# Fitting a minibinder to an aromatic, glycine-rich surface

This site posed the problem of covering aromatic side chains while also satisfying the aspartates and glycine-rich backbone among them. It spans strands and loops of a PEP-CTERM sorting domain-containing protein from Planctomycetota, and the binder was a 67-residue helical miniprotein. All structures and changes in binding were computed predictions, with no measurement to confirm them.

Target sequence: MYRMYLTAATLSFCTFVGSAQAEVVDSFQIGSGDSTSSLVFQFTNGNQYLYEISYSEPMSGREVFDVIEAAQTGYFVPDIVTYSFGDSLYGLSIGADQDEGFGGGPGGMDYWHYWTKSDESAEWEFSNVGFSDRMLSDGSWDGHVFNSDFAPVPGCATLLAMTGIVSSRRRRR

Starting binder: MKIEELSENGKKILEEVKKEAEKIKDRFNSPHLKHLIEDPEEFLEHIEIKNLPPVFRKSVLQILEEK

Here is the predicted structure of the unmutated complex.
């Protein structure tokens, strides 16, 4: 059985600056509803995974992890620790990539850093709150980057949506 | 910053953050969280929010703003 989604293919131009590069390994569209938010997960090796999540009910940056995990059980595997004042993303596996924030490393940087922006064209902003304290909004982006002081690097490629036998449509915006 | 200079709410938040950091210190090995536990006055004087895991940032900001 094939999944059916309304999908968009976005071609992005990347400016190579310095030695660091990001490569979009895969991209996914999950859910349905009138609002859509995007997430990028950037691992230490520069691999990125892009998610476009559609939803109808208000959704936090924390709750979107439950939506993704339910759709991708065993492939998207977060390790989340709960505190009285919010949840923390300690580790994440997506496919073959994994990073875990147990502390240590140069400067104590081995954890998932959190960046946000209001829409694709906005500048990334360093988040002063954890993902439990952020509400997503239509067009918003969340960026999770392991052990880096920099915002998510723009990806050099976007994978196209999967094709299904029943119906699969490419949507341009 | 001296702890006695904090508001009553700031002191309560600080105790909560320290308590939660203690529960996971063996798993989440952050030098800043260890500093918070061992010398909170020095921690509050020198901490930059960007050096904290995101989950702690709101609470630490509240402590600093309520001085």
């Amino acid at each position: 059985m094939y999944r059916m989604y309304l999908t968009a293919a976005t071609l992005s131009f990347c400016t190579f600056v310095g030695s660091a590069q990001a490569e979009v390994v895969d991209s996914f569209q999950i859910g349905s509803g009138d609002s859509t938010s995007s997430l990028v997960f950037q691992f230490t090796n520069g691999n990125q995974y892009l998610y476009e999540i559609s939803y109808s009910e208000p959704m936090s940056g924390r709750e979107v992890f439950d939506v993704i995990e339910a759709a991708q059980t065993g492939y998207f595997v977060p390790d989340i620790v709960t505190y009285s004042f919010g949840d923390s993303l300690y580790g994440l596996s997506i496919g073959a990539d994994q990073d875990e924030g147990f502390g240590g490393g140069p400067g104590g940087m081995d954890y998932w850093h959190y960046w946000t922006k209001s829409d694709e064209s906005a500048e990334w902003e360093f988040s002063n709150v954890g993902f439990s304290d952020r509400m997503l909004s239509d067009g918003s982006w969340d960026g999770h980057v392991f052990n880096s002081d920099f915002a998510p690097v723009p990806g050099c490629a976007t994978l196209l949506a999967m094709t299904g036998i029943v119906s699969s449509r490419r949507r341009r915006r | 910053m001296k702890i006695e200079e904090l508001s009553e709410n700031g002191k309560k938040i600080l105790e909560e953050v320290k308590k939660e950091a203690e529960k996971i210190k063996d798993r989440f090995n952050s030098p800043h969280l260890k500093h918070l536990i061992e010398d909170p006055e020095e921690f509050l004087e020198h901490i930059e929010i960007k050096n904290l895991p995101p989950v702690f940032r709101k609470s630490v900001l509240q402590i600093l703003e309520e001085k």

Each variant was built from and compared with the reference, meaning the best design up to that point. Substitutions always refer to the binder.

## 1. P54K

Binder Pro54, in helix 4, lay against target Tyr111 and Tyr114 and shared a backbone hydrogen bond with Gly130. Lysine here ranked lower than the starting design. No reliable binding arrangement emerged, possibly because a long, charged chain replaced the compact ring poorly.

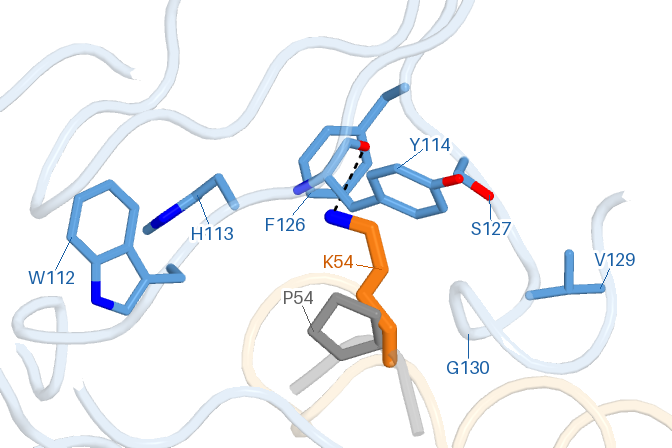
P54K near target Tyr114, Phe126 and Gly130, with the old side chain gray, the new one orange and target residues blue. Throughout, dashed lines are the polar contacts of just the one model drawn; some don't hold up in repeat predictions, and the text doesn't count them.

## 2. E20V/R57M

In the binder, Glu20 of helix 1 contacted target Tyr83 and Phe85, while Arg57 of helix 4 met target Phe126 and Asn128 and hydrogen-bonded to the Ser127 backbone. The pair ranked lower. Its placement was uncertain, and neither substitution could be blamed separately.

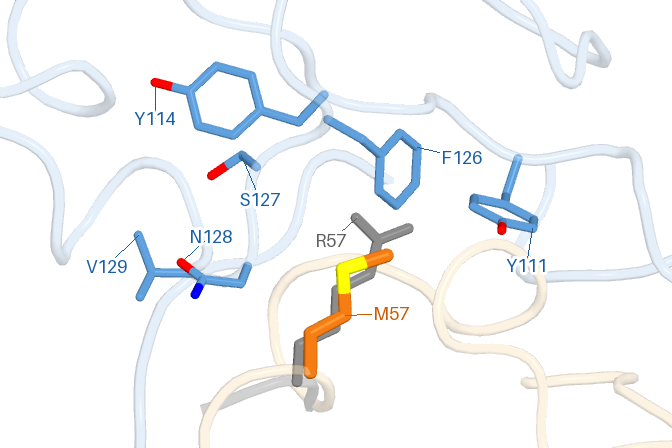
R57M beside target Phe126, Ser127 and Asn128.

## 3. F28W/V55Y

Binder loop residue Phe28 grazed target Phe102, and Val55 of helix 4 rested on target Tyr83 and the stretch from Phe85 to Ser88. Enlarging both gave a lower-ranking variant. It had no well-defined bound position; crowding was one possible cause.

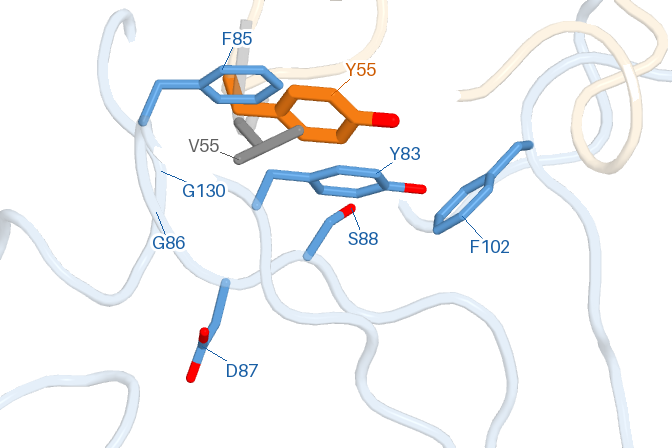
V55Y among target Tyr83, Phe85, Asp87 and Ser88.

## 4. L52P

Leu52, in the binder loop before helix 4, had only marginal contact with target Tyr111. With proline, the design ranked lower. The complex was unresolved, but proline restricts the backbone and removes its amide hydrogen, either of which may have disturbed the loop.

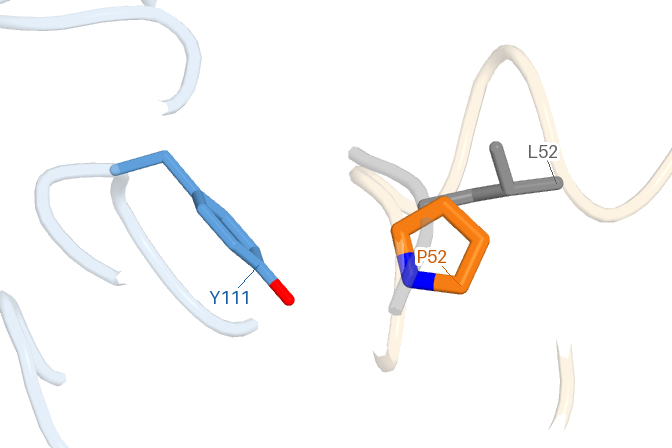
L52P next to target Tyr111.

## 5. E20W

Binder Glu20, which lay along target Tyr83 and Phe85, was now replaced alone. Tryptophan ranked lower and gave no dependable model of the complex. As with the earlier valine, hydrophobicity seemed no advantage here, despite the aromatic neighbours.

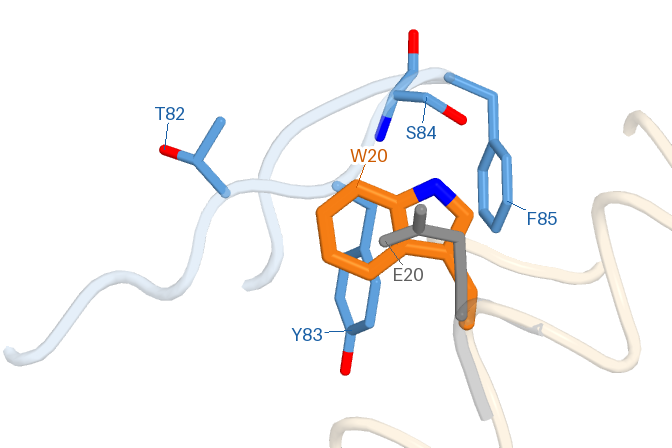
E20W, overlaid on the earlier design's pose, near target Tyr83, Ser84 and Phe85.

## 6. K58E

Lys58 in binder helix 4 touched target Val129 and formed a salt bridge with Asp133. Reversing the charge ranked lower. New contacts could not be assigned, although repulsion from that aspartate was a plausible cause.

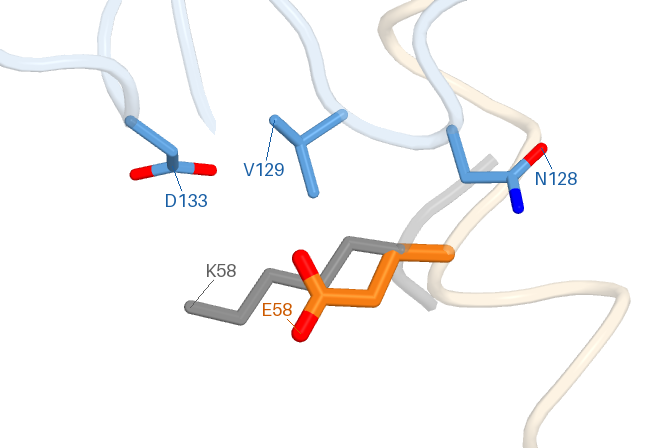
K58E near target Asn128, Val129 and Asp133.

## 7. K50E/N51P

Binder loop residue Lys50 contacted target Phe126 and hydrogen-bonded through its backbone to target Tyr111, which binder Asn51 only brushed. This variant ranked lower, leaving the starting design as the reference. It could not be placed reliably; altered charge or loop geometry might have been responsible.

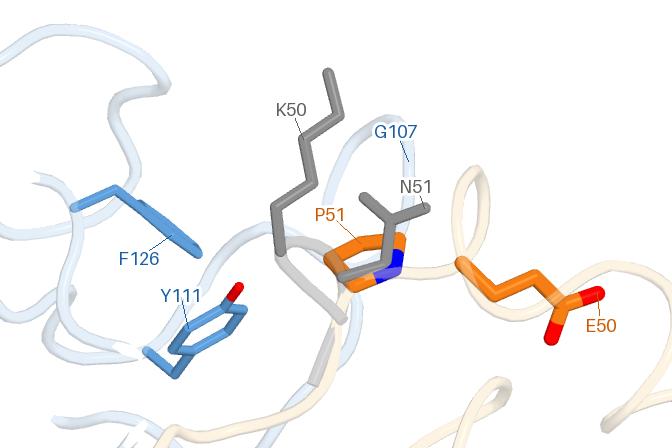
K50E/N51P, overlaid on the earlier design's pose, with target Gly107, Tyr111 and Phe126.

## 8. N51Y/S59M

Binder Asn51 scarcely reached target Tyr111, and Ser59 of helix 4 only skimmed target Phe85. Together the substitutions ranked far higher, and both entered the reference.

Tyr51 settled against target Met109 and Met59 against target Phe85. Binder Lys58 gained a hydrogen bond to the Phe85 backbone, while Pro54 lost its bond to target Gly130. The larger side chains probably covered underused hydrophobic surface, though their contributions were not separated.

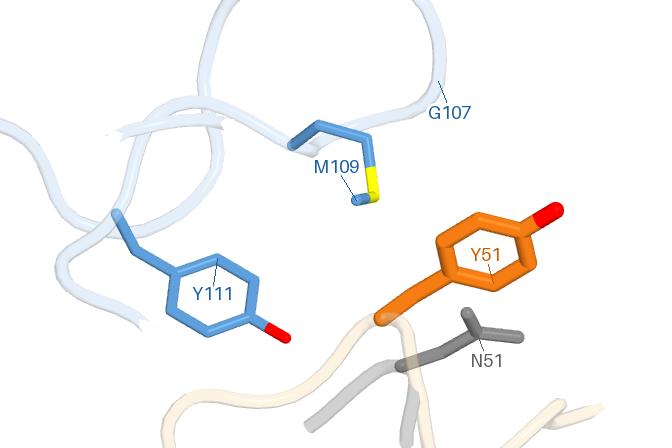
N51Y with target Gly107, Met109 and Tyr111.

## 9. E16N

Glu16 in binder helix 1 hydrogen-bonded to target Ser84 and touched Phe85. Asparagine ranked about level with the reference and was not retained. It kept the hydrogen bond without the ring contact, suggesting that neither that contact nor the charge mattered much.

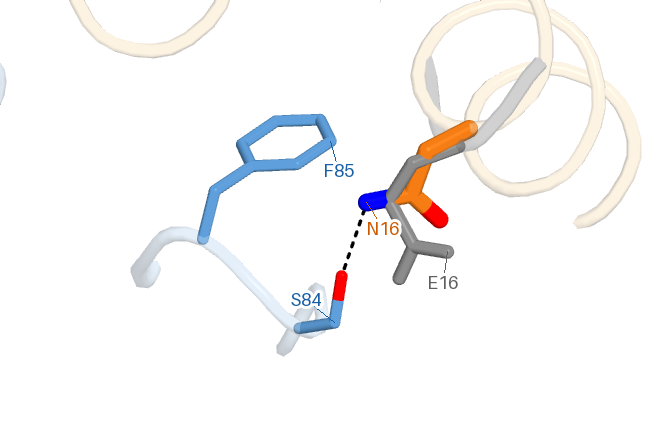
E16N beside target Ser84 and Phe85.

## 10. H35K/V55E

His35 in binder helix 2 had no persistent target contact, whereas Val55 covered target Tyr83 and Phe85 through Ser88. The ranking was essentially unchanged, and the reference stayed.

Lys35 likewise found no steady partner. Glu55 lost target Tyr83 and Gly86 but reached Gly130 and hydrogen-bonded to Ser88, perhaps an even trade of packing for polar contact.

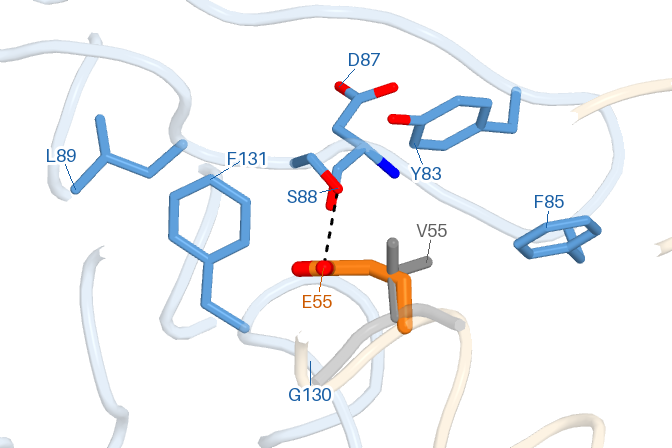
V55E among target Phe85, Asp87, Ser88 and Gly130.

## 11. I24T

Ile24 in binder helix 1 sat against target Tyr83 and Phe102. Threonine ranked higher and was carried forward.

Thr24 still touched Tyr83 and now hydrogen-bonded to it, while binder Glu16 lost contact with target Phe85. A small hydroxyl-bearing residue probably suited the tyrosine, which offers a polar group as well as a ring.

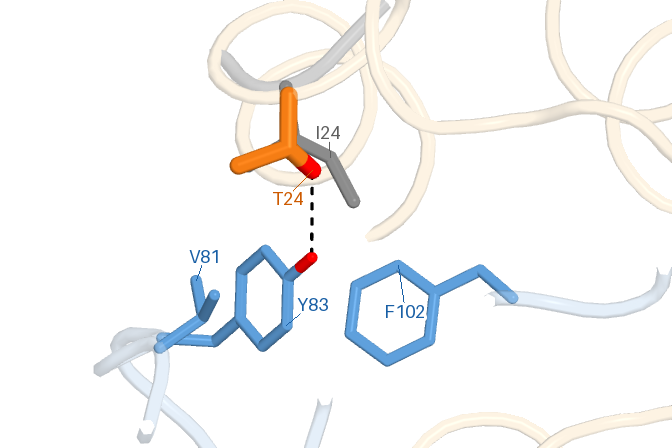
I24T near target Val81, Tyr83 and Phe102.

## 12. F56Y/R57H

In binder helix 4, Phe56 contacted target Tyr83 and Phe85. Neighbouring Arg57 lay against target Phe126 and Asn128 and hydrogen-bonded to Tyr111 and the Ser127 backbone. The double substitution ranked higher and became the reference.

Tyr56 kept the Phe85 contact and hydrogen-bonded to Tyr83; His57 preserved the arginine's contacts except with Tyr111. Binder Ile49 and Lys50 gained contact with target Phe126, Pro54 exchanged packing against target Gly130 for the backbone hydrogen bond, and Lys58 lost its bond to target Phe85. The added hydroxyl, a reseated loop or both may have helped.

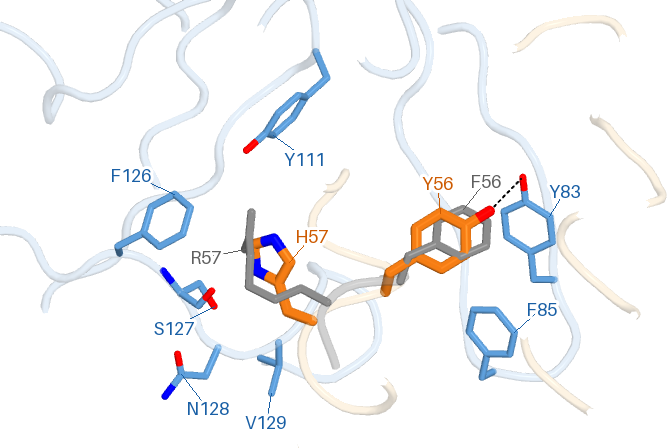
F56Y/R57H with target Tyr83, Phe85, Phe126 and Asn128.

## 13. P54N/V55Q

Binder Pro54 met target Tyr111, Tyr114 and Gly130, and Val55 lay across target Tyr83 and Phe85 through Ser88. The two amides ranked far lower.

Asn54 hydrogen-bonded to the backbones of target Tyr114 and Ser127 and touched Tyr114 and Phe126, but lost Tyr111 and Gly130. Gln55 lost target Gly86 and Asp87, and binder Ile49 left Phe126. The new hydrogen bonds apparently could not replace the original fit.

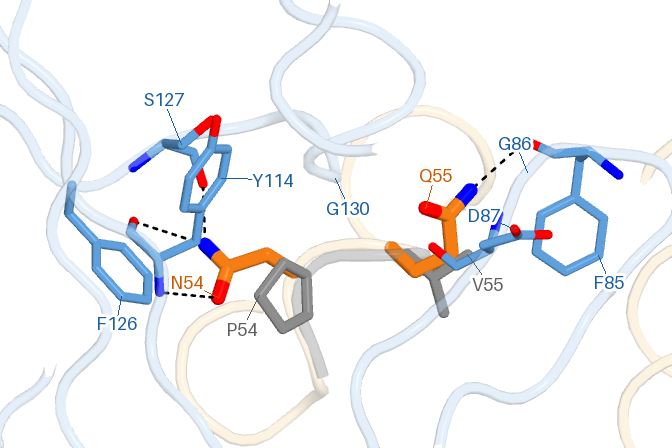
P54N/V55Q near target Phe85, Tyr114, Phe126 and Ser127.

## 14. P54S

This substitution isolated binder Pro54, with its contacts to target Tyr111, Tyr114 and Gly130. Serine ranked lower. It made only glancing contacts, and binder Lys50 lost target Phe126, supporting the inference that proline supplied both nonpolar packing and a useful backbone shape.

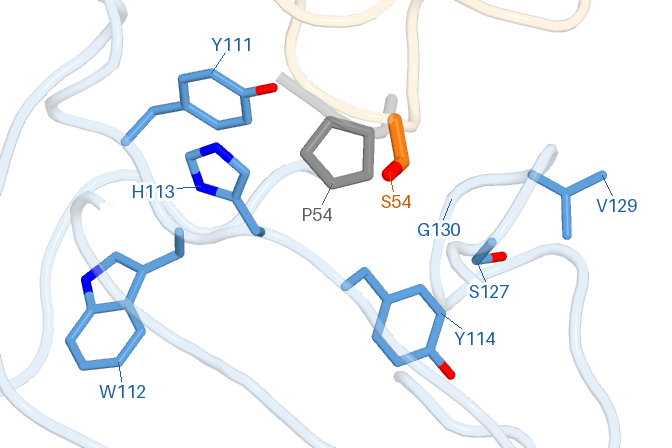
P54S among target Tyr111, Tyr114, Ser127 and Gly130.

## 15. K50W/P54F

Binder Lys50 engaged target Tyr111 and Phe126, while Pro54 nestled against target Tyr111 and Tyr114. With aromatics at both positions, the variant ranked far lower. No trustworthy complex was predicted; excess bulk or loss of proline's rigidity may have contributed.

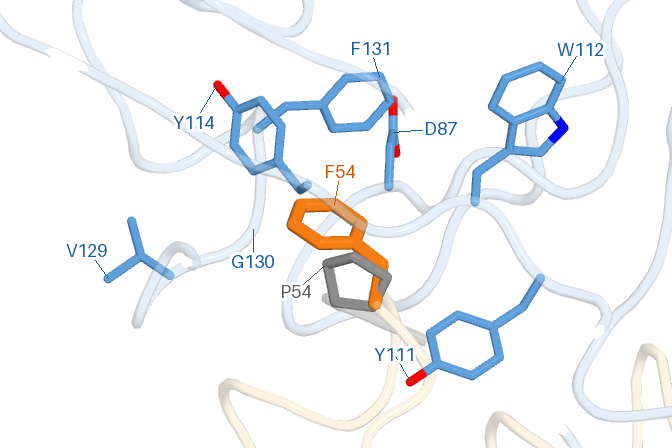
P54F near target Tyr111, Tyr114 and Gly130.

## 16. T24F/V55E

Binder Thr24 touched target Val81 and hydrogen-bonded to Tyr83, and binder Val55 covered target Tyr83 and Phe85 through Ser88. This combination ranked lower.

Phe24 contacted Val81 and Tyr83 without the hydrogen bond, Glu55 repeated its earlier contacts, and binder Pro53 lost target Tyr111. Because V55E had been tolerated before, suspicion fell on the missing hydroxyl, although the background differed.

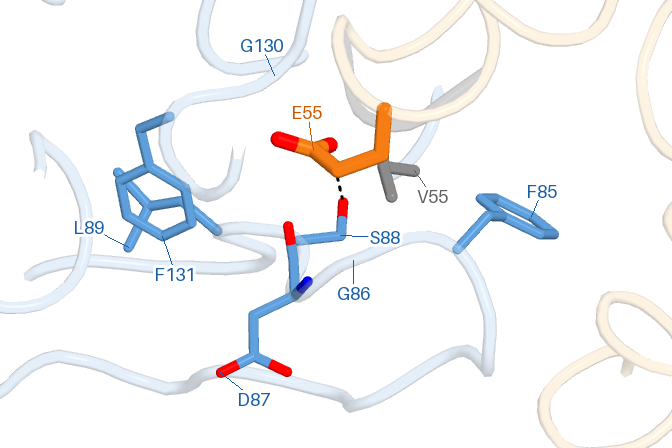
V55E beside target Phe85, Asp87, Ser88 and Gly130.

## 17. I49R/P53V

In the binder loop, Ile49 leaned on target Phe126, and Pro53 on target Phe102 and Tyr111. Replacing both ranked far lower.

Val53 kept the proline's partners, but Arg49 made no lasting contact, and binder Leu52 lost its backbone hydrogen bond to Tyr111. Lost hydrophobic contact and a looser loop were both plausible causes.

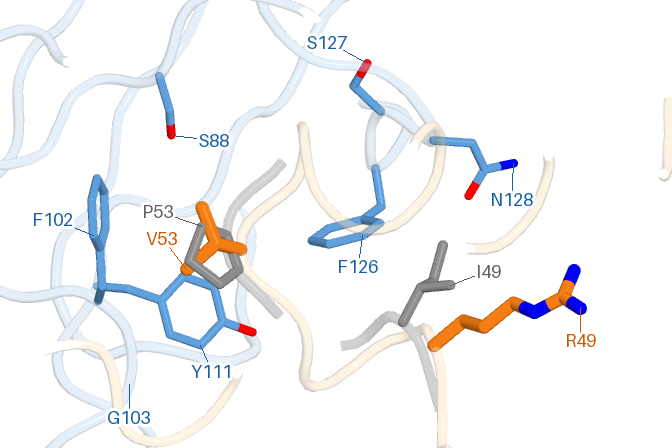
I49R/P53V with target Phe102, Tyr111 and Phe126.

## 18. A21I

Ala21 in binder helix 1 only just reached target Tyr83. Isoleucine ranked far lower. Its contact remained marginal, and other binder residues even gained some, including a hydrogen bond from His32 to the target Gly107 backbone. The contacts did not explain the result.

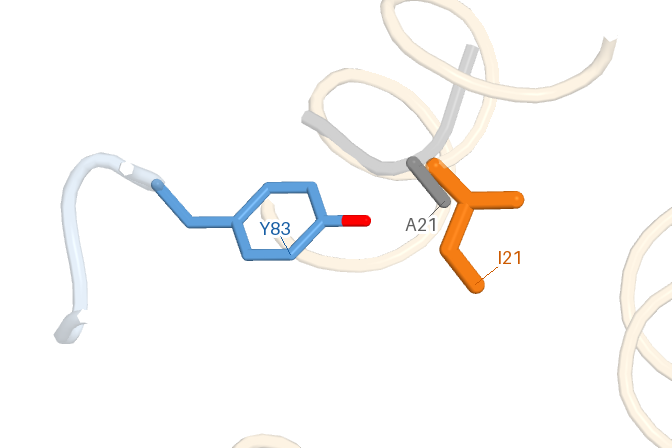
A21I next to target Tyr83.

## 19. E16Q/L52F

Binder Glu16 hydrogen-bonded to target Ser84, as the backbone of binder Leu52 did to target Tyr111. The variant ranked far lower. Both bonds survived, but binder Lys58 lost its salt bridge to target Asp133, an indirect change that may have contributed.

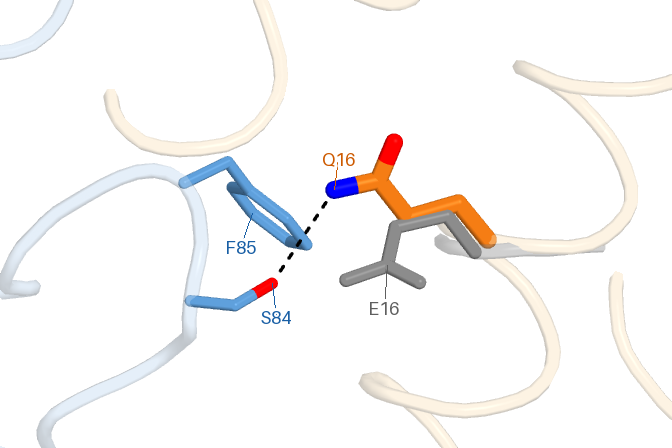
E16Q beside target Ser84 and Phe85.

## What the predictions favored

The best design was variant 12, which carried I24T/N51Y/F56Y/R57H/S59M. It ranked far higher than the start and had a confidently predicted interface.

Final binder: MKIEELSENGKKILEEVKKEAEKTKDRFNSPHLKHLIEDPEEFLEHIEIKYLPPVYHKMVLQILEEK

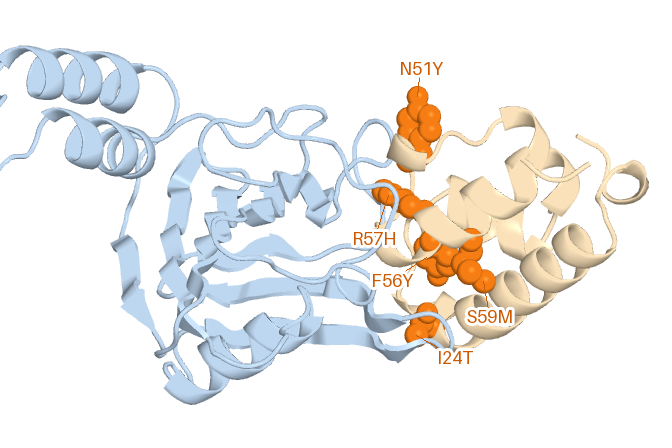
The final complex, with the target pale blue, the binder pale orange and side chains that differ from the start as orange spheres.

Binder helix 4 and its preceding loop carried much of the modelled interface. The predictions favored proline at 54 against target Tyr111 and Tyr114, and a positive charge at 58 opposite target Asp133. They also favored tyrosine at 51 with methionine at 59, tyrosine at 56 with histidine at 57, and retaining Ile49 with Pro53, each supported only as a pair. In helix 1, they preferred a small hydrogen-bonding residue at 24 facing target Tyr83, with alanine at 21 and glutamate at 20. Position 16 tolerated asparagine, and 55 accepted glutamate in one setting, though no variant replacing its valine ranked higher.

The predictions argued against replacing Pro54, reversing the charge at 58, putting proline at 52, or adding bulk at 20 or 21. Larger side chains fared best where they reached lightly covered hydrophobic surface, and new hydroxyls where they could bond to target Tyr83 while keeping nearby packing.